Swaps in a minibinder against a cytidyltransferase-like protein

The target is a cytidyltransferase-like domain-containing protein from the Parcubacteria group.

Target sequence: MLPDTIAEPIKGKKVMVFGVFDGLHEGHRSFLSQARGLGDYVIAVVARDEVVEKLKGRSPLRPLESRIEELRKSGVIGEAVAGDTEPGRYSMVEAHRPAVIAFGYDQDALRADFMSRLDRFDFQIDVLVLKSFEPEKYHSSRMR

Starting binder: QEEEREREMRELLRELEELRAELRRLRREIRRLRRAPRSPENRRRLREVRREYERKRAEREEVLRRLEPFLFFSAWD

A model of the two together, with the target as the first chain:
Amino acid sequence: MLPDTIAEPIKGKKVMVFGVFDGLHEGHRSFLSQARGLGDYVIAVVARDEVVEKLKGRSPLRPLESRIEELRKSGVIGEAVAGDTEPGRYSMVEAHRPAVIAFGYDQDALRADFMSRLDRFDFQIDVLVLKSFEPEKYHSSRMR
Amino acid sequence: QEEEREREMRELLRELEELRAELRRLRREIRRLRRAPRSPENRRRLREVRREYERKRAEREEVLRRLEPFLFFSAWD
Repeated sequence: MLPDTIAEPIKGKKVMVFGVFDGLHEGHRSFLSQARGLGDYVIAVVARDEVVEKLKGRSPLRPLESRIEELRKSGVIGEAVAGDTEPGRYSMVEAHRPAVIAFGYDQDALRADFMSRLDRFDFQIDVLVLKSFEPEKYHSSRMR
Repeated sequence: QEEEREREMRELLRELEELRAELRRLRREIRRLRRAPRSPENRRRLREVRREYERKRAEREEVLRRLEPFLFFSAWD
């Protein structure tokens, strides 16, 4: 028989990613799909409108709630949550305790900022950089 | 202008790496001095190295603040 109630169920490995996600496109889907391959459950942290405006000088085209909803409907992530109201806080990292944080190949500044604050967390976090994903060959070569 | 911002970002990233390396070196020195005999000279040296460590930490915070405009500098945003 199955071990029952499993005295210790195997917990899914949480992977966290960060982004603005202002209109979900194939690049985002490739990034999220790669992140999903690193664990069992992806949490996408979505930058708030006011933070994006402060840092980039312009607001996202879509409000935060719409960006989160599109991610939730995408089928490629487990959860989408709002980021902090100020950069550098990473409160959701403490709250969710991900085993992995994955950064895109073009998120060097964000990764460097996080790495400089890594010692504030009392749990192990693997920090990885995702490479430019070649389009899934079957998908981008669809007629093979 | 976009090319100049990329250069600025890369310079900040370079400065940050240098500061992180220096902070690691200073932290190792602090640990060494803590294991050393507790002479007045060693205690004075420890205070000096701790002060330098704090100065470098403050420099790192300034670099991180200057890096903020680039945190969402991504084609994937």

Every structure here, and every gain, loss or tie in binding, is a computational estimate and not a measurement.

Variant 1. The starting binder is the first template, and it takes R10H and F72V. R10, in its first helix, forms a salt bridge with target D108, while F72, in its tail loop, nestles among target V20, A47, V51, L55 and K56. The pair is flagged as probably much looser than the template in the prediction. H10 finds no lasting partner and V72 only grazes target K56. Binder L71 also loses target L55, and binder S74 its hydrogen bond to target D106. Valine is plausibly too short for this largely hydrophobic pocket, though neither swap is tested alone.

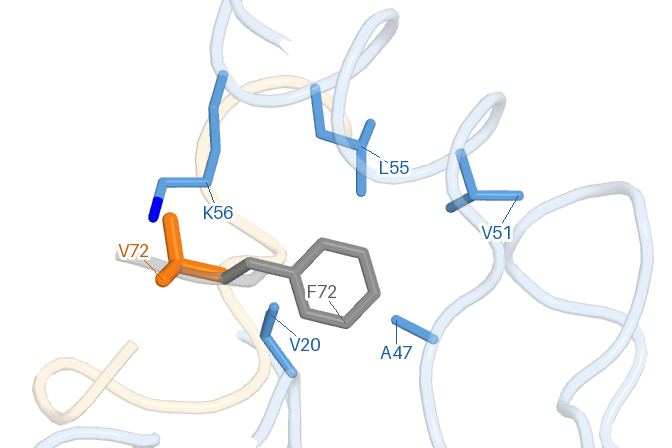
F72V beside target V20, A47, V51, L55 and K56, with the old side chain gray, the new one orange and target residues blue. Only one of the repeated predictions is pictured each time, with dashes for its possible hydrogen bonds; only those that persist from model to model count as bonds in the text.

Variant 2. M9W replaces a first-helix methionine resting on target A109, and F72M replaces the phenylalanine in the pocket around target V51 and L55. The predicted affinity, set against the template, comes out far behind. The complex cannot be modelled reliably, so there are no new contacts to read. Tryptophan may crowd the helix, or flexible methionine may be a poor substitute for a rigid ring.

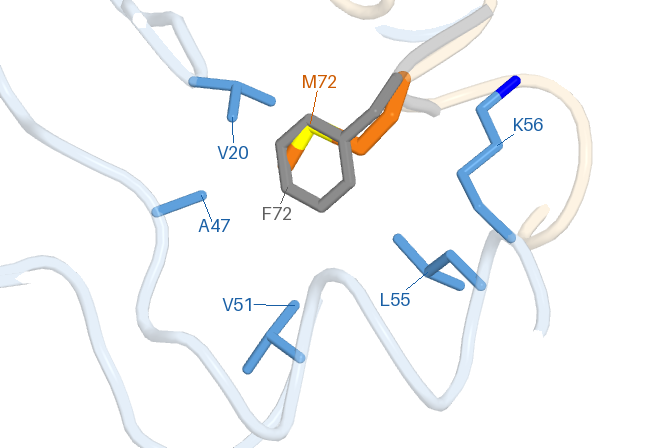
F72M with target V20, A47, V51, L55 and K56.

Variant 3. R27F changes a first-helix arginine that has no sustained contact with the target. Relative to the template, the swap is predicted to strongly disfavor complex formation. F27 does not engage the target either, so the contacts leave this result unexplained.

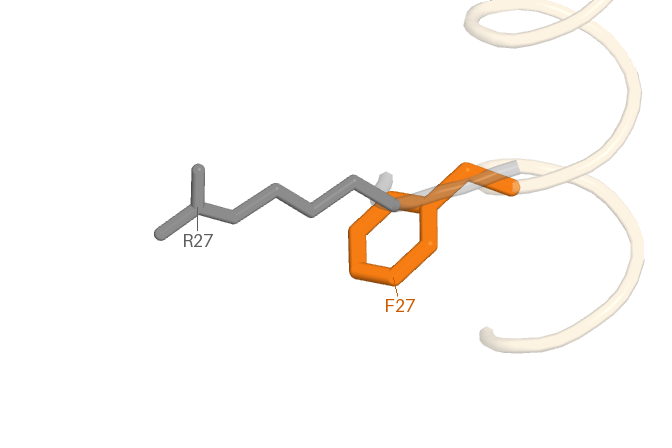
R27F, with no target residue near enough to draw.

Variant 4. R10K alters the partner of target D108, and E68R reverses the charge of a second-helix residue lying against target P87. Computed against the template, the outcome is flat for binding. K10 does not keep the salt bridge, R68 sits near the like charge of target R117, and binder W76 loses its backbone hydrogen bond to target H28. Binder S74 gains packing against target D106. The R10 bridge therefore looks dispensable, unless the other changes compensate. The template stays.

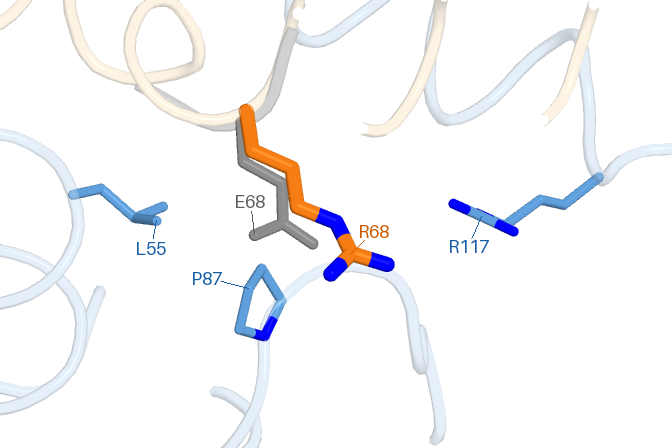
E68R with target L55, P87 and R117.

Variant 5. L71M changes a second-helix leucine seated among target L55, A109, L110 and D113. The prediction flags it as probably looser than the template. M71 keeps the other neighbors but lets go of target L55. Leucine's branched end seems to span this site in a way that an unbranched chain does not.

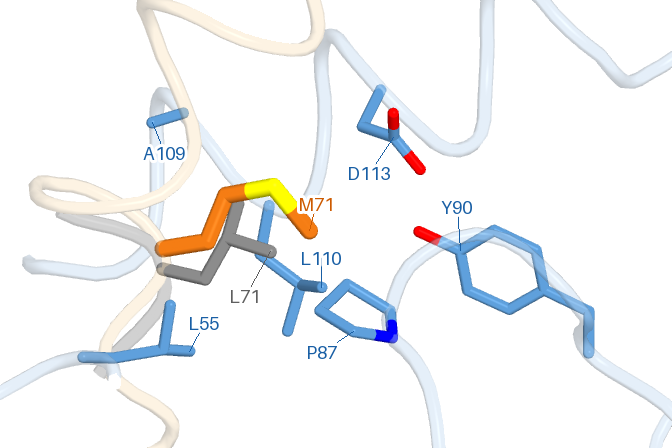
L71M with target L55, P87, Y90, A109, L110 and D113.

Variant 6. L13M alters a first-helix leucine touching target D108, and S74A removes a tail hydroxyl that hydrogen-bonds to target D106. The variant's computed affinity comes out behind the template's. M13 reaches target A112 as well as D108, A74 only brushes target D106 and Q107, and binder L64 slips off target S116. The longer side chain at 13 may displace the helices, or the lost hydrogen bond may matter here; the pair does not separate these possibilities.

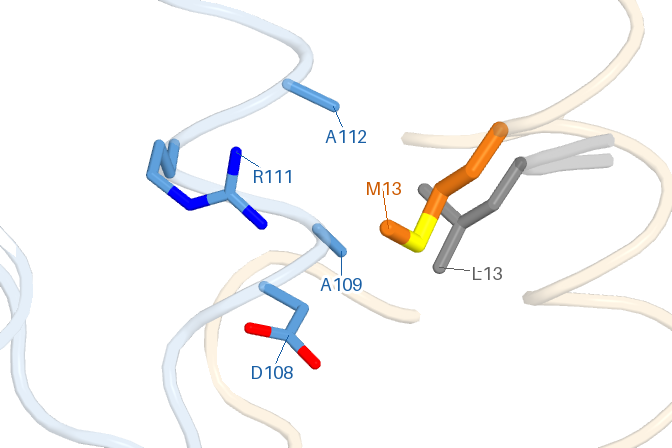
L13M with target D108, A109, R111 and A112.

Variant 7. L64R replaces a second-helix leucine lying against target D113 and S116. W76N replaces a tail tryptophan that touches target G27, H28, F31 and D106 and makes a backbone hydrogen bond to H28. Relative to the template, the pair is predicted to favor complex formation. R64 hydrogen-bonds to the side chain and backbone of target S116 and lies along R117 despite their shared charge. N76 sits against target H25 and G27, with backbone-mediated hydrogen bonds to H25, H28, Y138 and S140. Binder F72 trades target K56 for L110. Both sites offer polar partners, which may suit the new residues, although the credit cannot be divided. This variant becomes the template.

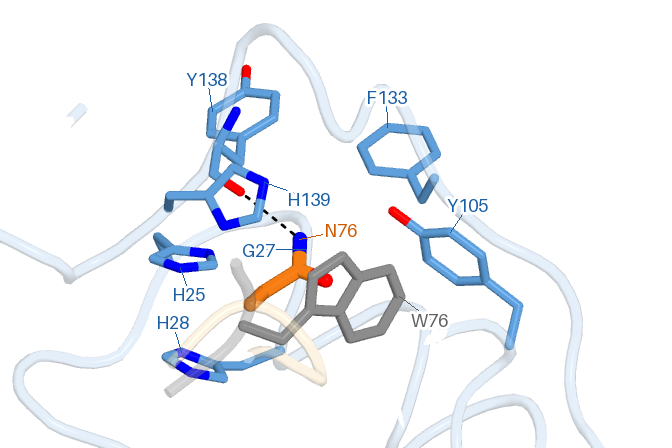
W76N with target H25, G27, H28, Y105, F133, Y138 and H139.

Variant 8. L13F puts an aromatic ring where the binder's leucine meets target D108 and A109. Computed against the template, the outcome is sharply negative for binding. No dependable arrangement of the complex emerges. A likely reading is that the binder runs too close to the target helix here to admit a ring.

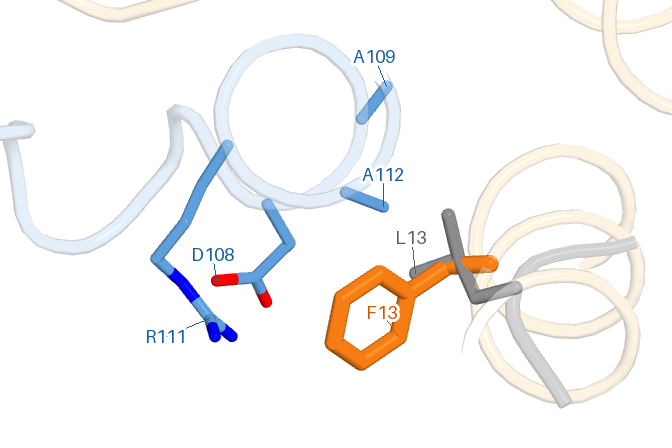
L13F with target D108, A109, R111 and A112.

Variant 9. L13P changes the same leucine, again beside target D108 and A109. It is flagged in the prediction as probably tighter than the template. P13 keeps both neighbors, while binder M9 and R10 release them. Binder E17 gains a salt bridge with target R111, and binder F72 exchanges target L110 for V52. Proline usually disturbs a helix, but here its compact ring may let the first helix settle differently, which fits the setbacks with methionine and phenylalanine. P13 joins the template.

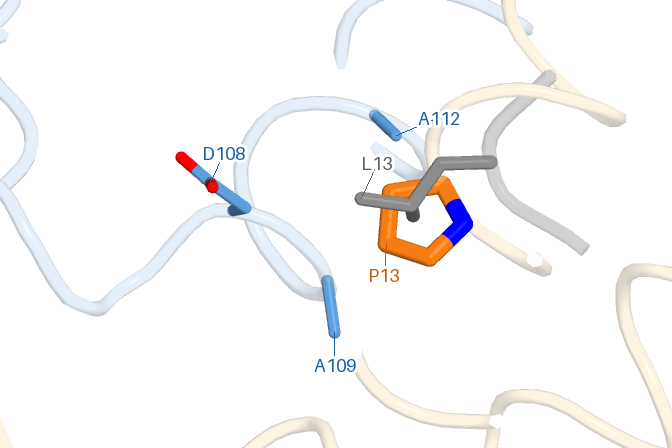
L13P with target D108, A109 and A112.

Variant 10. R60Y and F70W change second-helix residues that only skim the target, at S116 and A109 respectively. The modelled affinity, set against the template, comes out far behind. The binder has no trustworthy placement. Bulky rings at the rim may obstruct the fit, but the slight original contacts do little to explain so large a drop.

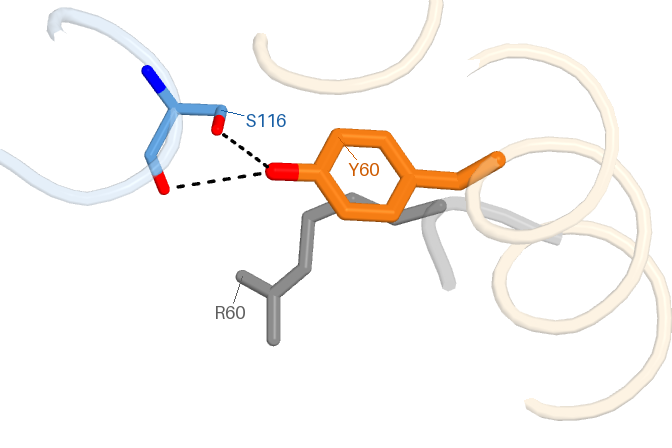
R60Y with target S116.

Variant 11. E68I replaces the second-helix glutamate, which in this template leans on target L55. Relative to the template, the swap is predicted to strongly disfavor complex formation. I68 still touches target L55, but binder F72 loses target V52. Since arginine was tolerated in variant 4, the position may need a long, flexible polar side chain, with β-branched isoleucine disturbing the nearby pocket contacts.

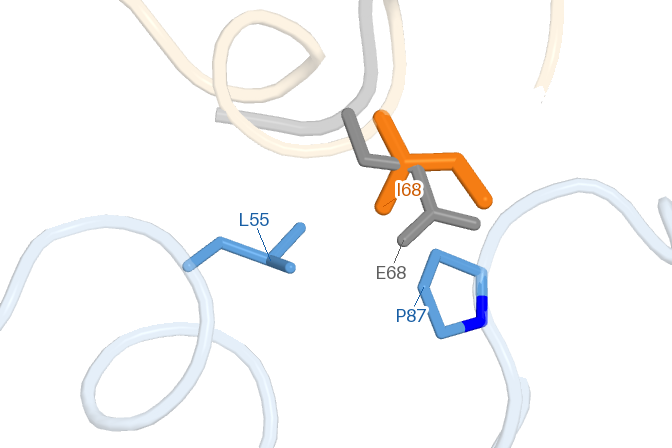
E68I with target L55 and P87.

Variant 12. R64D replaces the arginine that hydrogen-bonds to target S116 and flanks R117, and S74K replaces the serine bonded to target D106. Computed against the template, the outcome is heavily negative for binding. The complex is too uncertain to show contacts. Each new residue is opposite in charge to a target neighbor, yet that is evidently not enough. Aspartate may lack the reach of arginine, or lysine may be too large for its place in the tail.

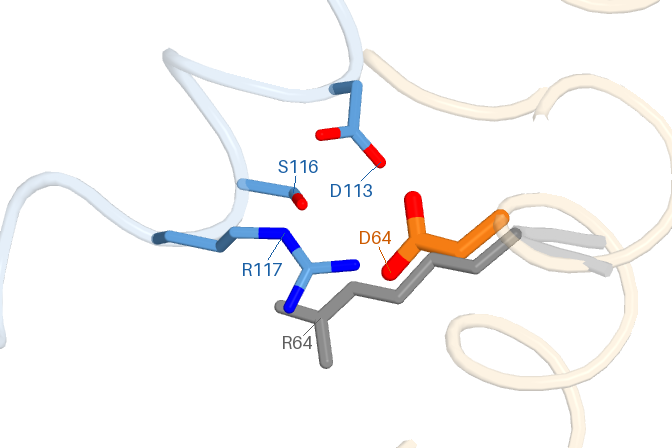
R64D, laid onto the earlier design's pose, with target D113, S116 and R117.

Variant 13. V49L changes a second-helix valine with no persistent target contact. The prediction flags it as probably indistinguishable from the template. L49 also stays clear of the target, as might be expected for a conservative swap away from the interface. V49 is retained.

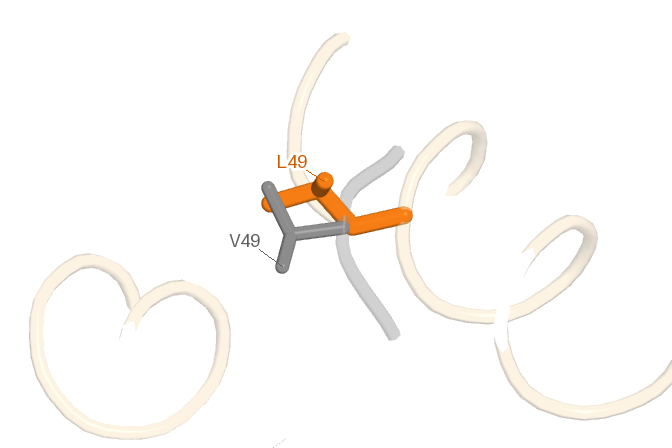
V49L, with no target residue within drawing range.

Variant 14. E17D shortens the first-helix partner of target R111, and S74G removes the side chain that touches and hydrogen-bonds to target D106. The predicted affinity comes out ahead of the template's. D17 preserves the salt bridge, G74 lies only lightly against target D106 and Q107, and binder F72 and F73 both come to rest on target K56. Glycine may allow the tail a backbone shape that serine and alanine resist, though the shorter acid could equally contribute. Both swaps pass into the template.

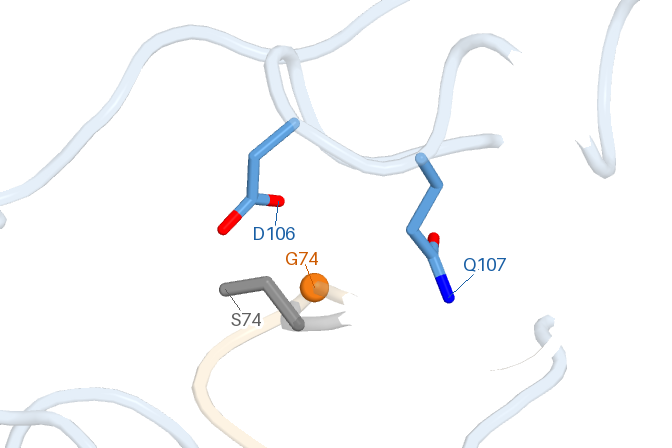
S74G with target D106 and Q107.

Variant 15. F73Y adds a hydroxyl to the tail ring resting on target K56. D77Q neutralizes the last side chain, at a residue with a salt bridge to target K56 and a backbone hydrogen bond to S140. Relative to the template, the pair is predicted to leave complex formation about unaffected. Y73 leaves target K56 and just grazes D106, while Q77 makes backbone hydrogen bonds to target F21, D22 and H28. These may offset the lost contacts. Neither swap is carried forward.

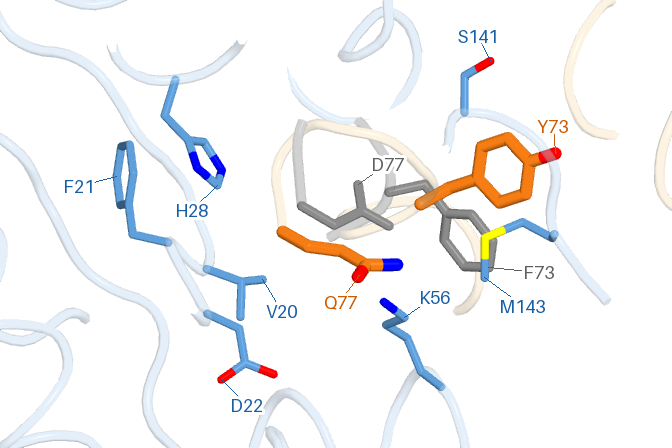
D77Q and F73Y with target V20, F21, D22, H28, K56, S141 and M143.

Variant 16. F70L trims a second-helix residue in faint contact with target A109, and D77K reverses the charge facing target K56. Computed against the template, the outcome is negative for binding. L70 remains marginal and K77 hardly reaches target H25. Binder E68 picks up target L55, but binder F72 loses a backbone hydrogen bond to target K56. Unlike glutamine, lysine gives up the salt bridge without replacement hydrogen bonds and may be repelled by target K56, though F70L could share the cost.

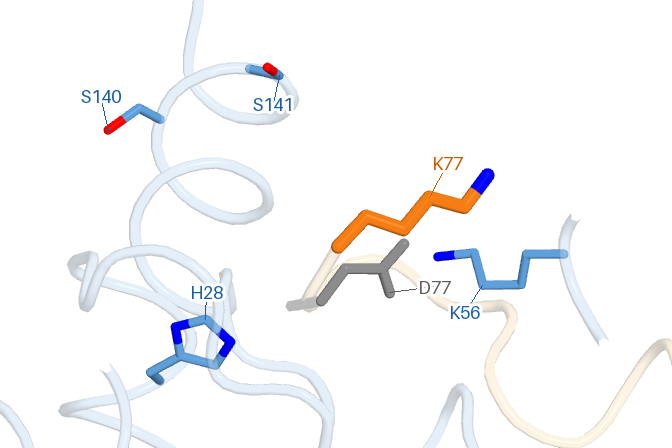
D77K with target H28, K56, S140 and S141.

Variant 17. L71F enlarges the leucine held among target L55, A109, L110 and D113. It is flagged as probably looser than the template in the prediction. F71 keeps those neighbors and adds target P87, but binder F72 loses target V51 and V52, and binder F73 loses target K56. The ring seems to gain its own contact by pushing the tail out of place. Together with L71M, this suggests that the site selects for leucine's shape.

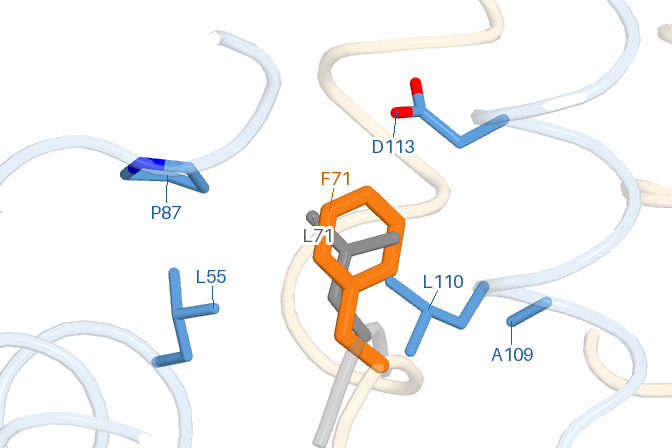
L71F with target L55, P87, A109, L110 and D113.

The best design overall is variant 14, which carries L13P, E17D, L64R, S74G and W76N. It is predicted to bind far better than the starting binder, and its interface is modelled with confidence.

Final binder: QEEEREREMRELPRELDELRAELRRLRREIRRLRRAPRSPENRRRLREVRREYERKRAEREEVRRRLEPFLFFGAND

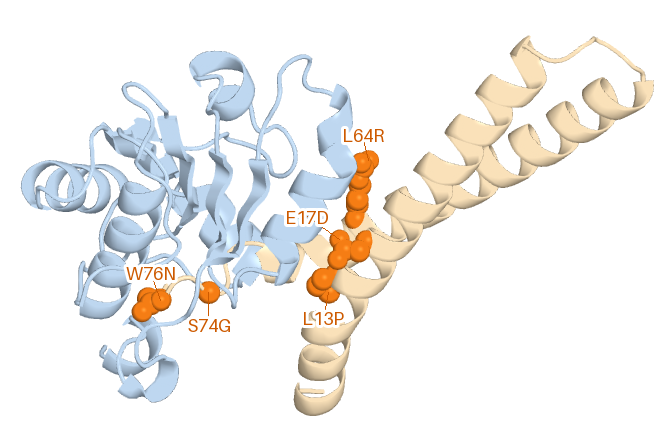
The whole final complex, with the target pale blue, the binder pale orange and side chains that differ from the start as orange spheres.

The predictions favor a hydrophobic anchor where the binder's second helix runs into its tail. Leucine at 71 bridges target L55 and the A109, L110 and D113 surface, while phenylalanine at 72 fills the pocket of target V20, A47, V51, V52, L55 and K56. Smaller residues at 72 fare badly, though they are only tried alongside other swaps.

Along the target helix from D108 to D119, the predictions favor a compact residue at binder 13, an acid at 17 for target R111, and a long hydrogen-bond donor at 64 for target S116. Binder L16, R20 and L67 add packing, and binder R24 pairs with target D119, but none of these is varied.

In the tail, the favored design has glycine at 74 and asparagine at 76, each introduced with another swap, and N76 is no longer among the main contacts in the final model. Binder F73 and D77 both engage target K56, and the backbone of binder A75 bonds to target D106. Position 77 seems to accept an acid or a neutral amide.

The predictions argue against phenylalanine at 13 or 27, isoleucine at 68, and methionine or phenylalanine at 71. With less certainty, they also discourage larger or added rings at 9, 60 and 70, aspartate at 64, and lysine at 74 or 77. An added contact appears to be worth little if it unseats binder F72 from its pocket.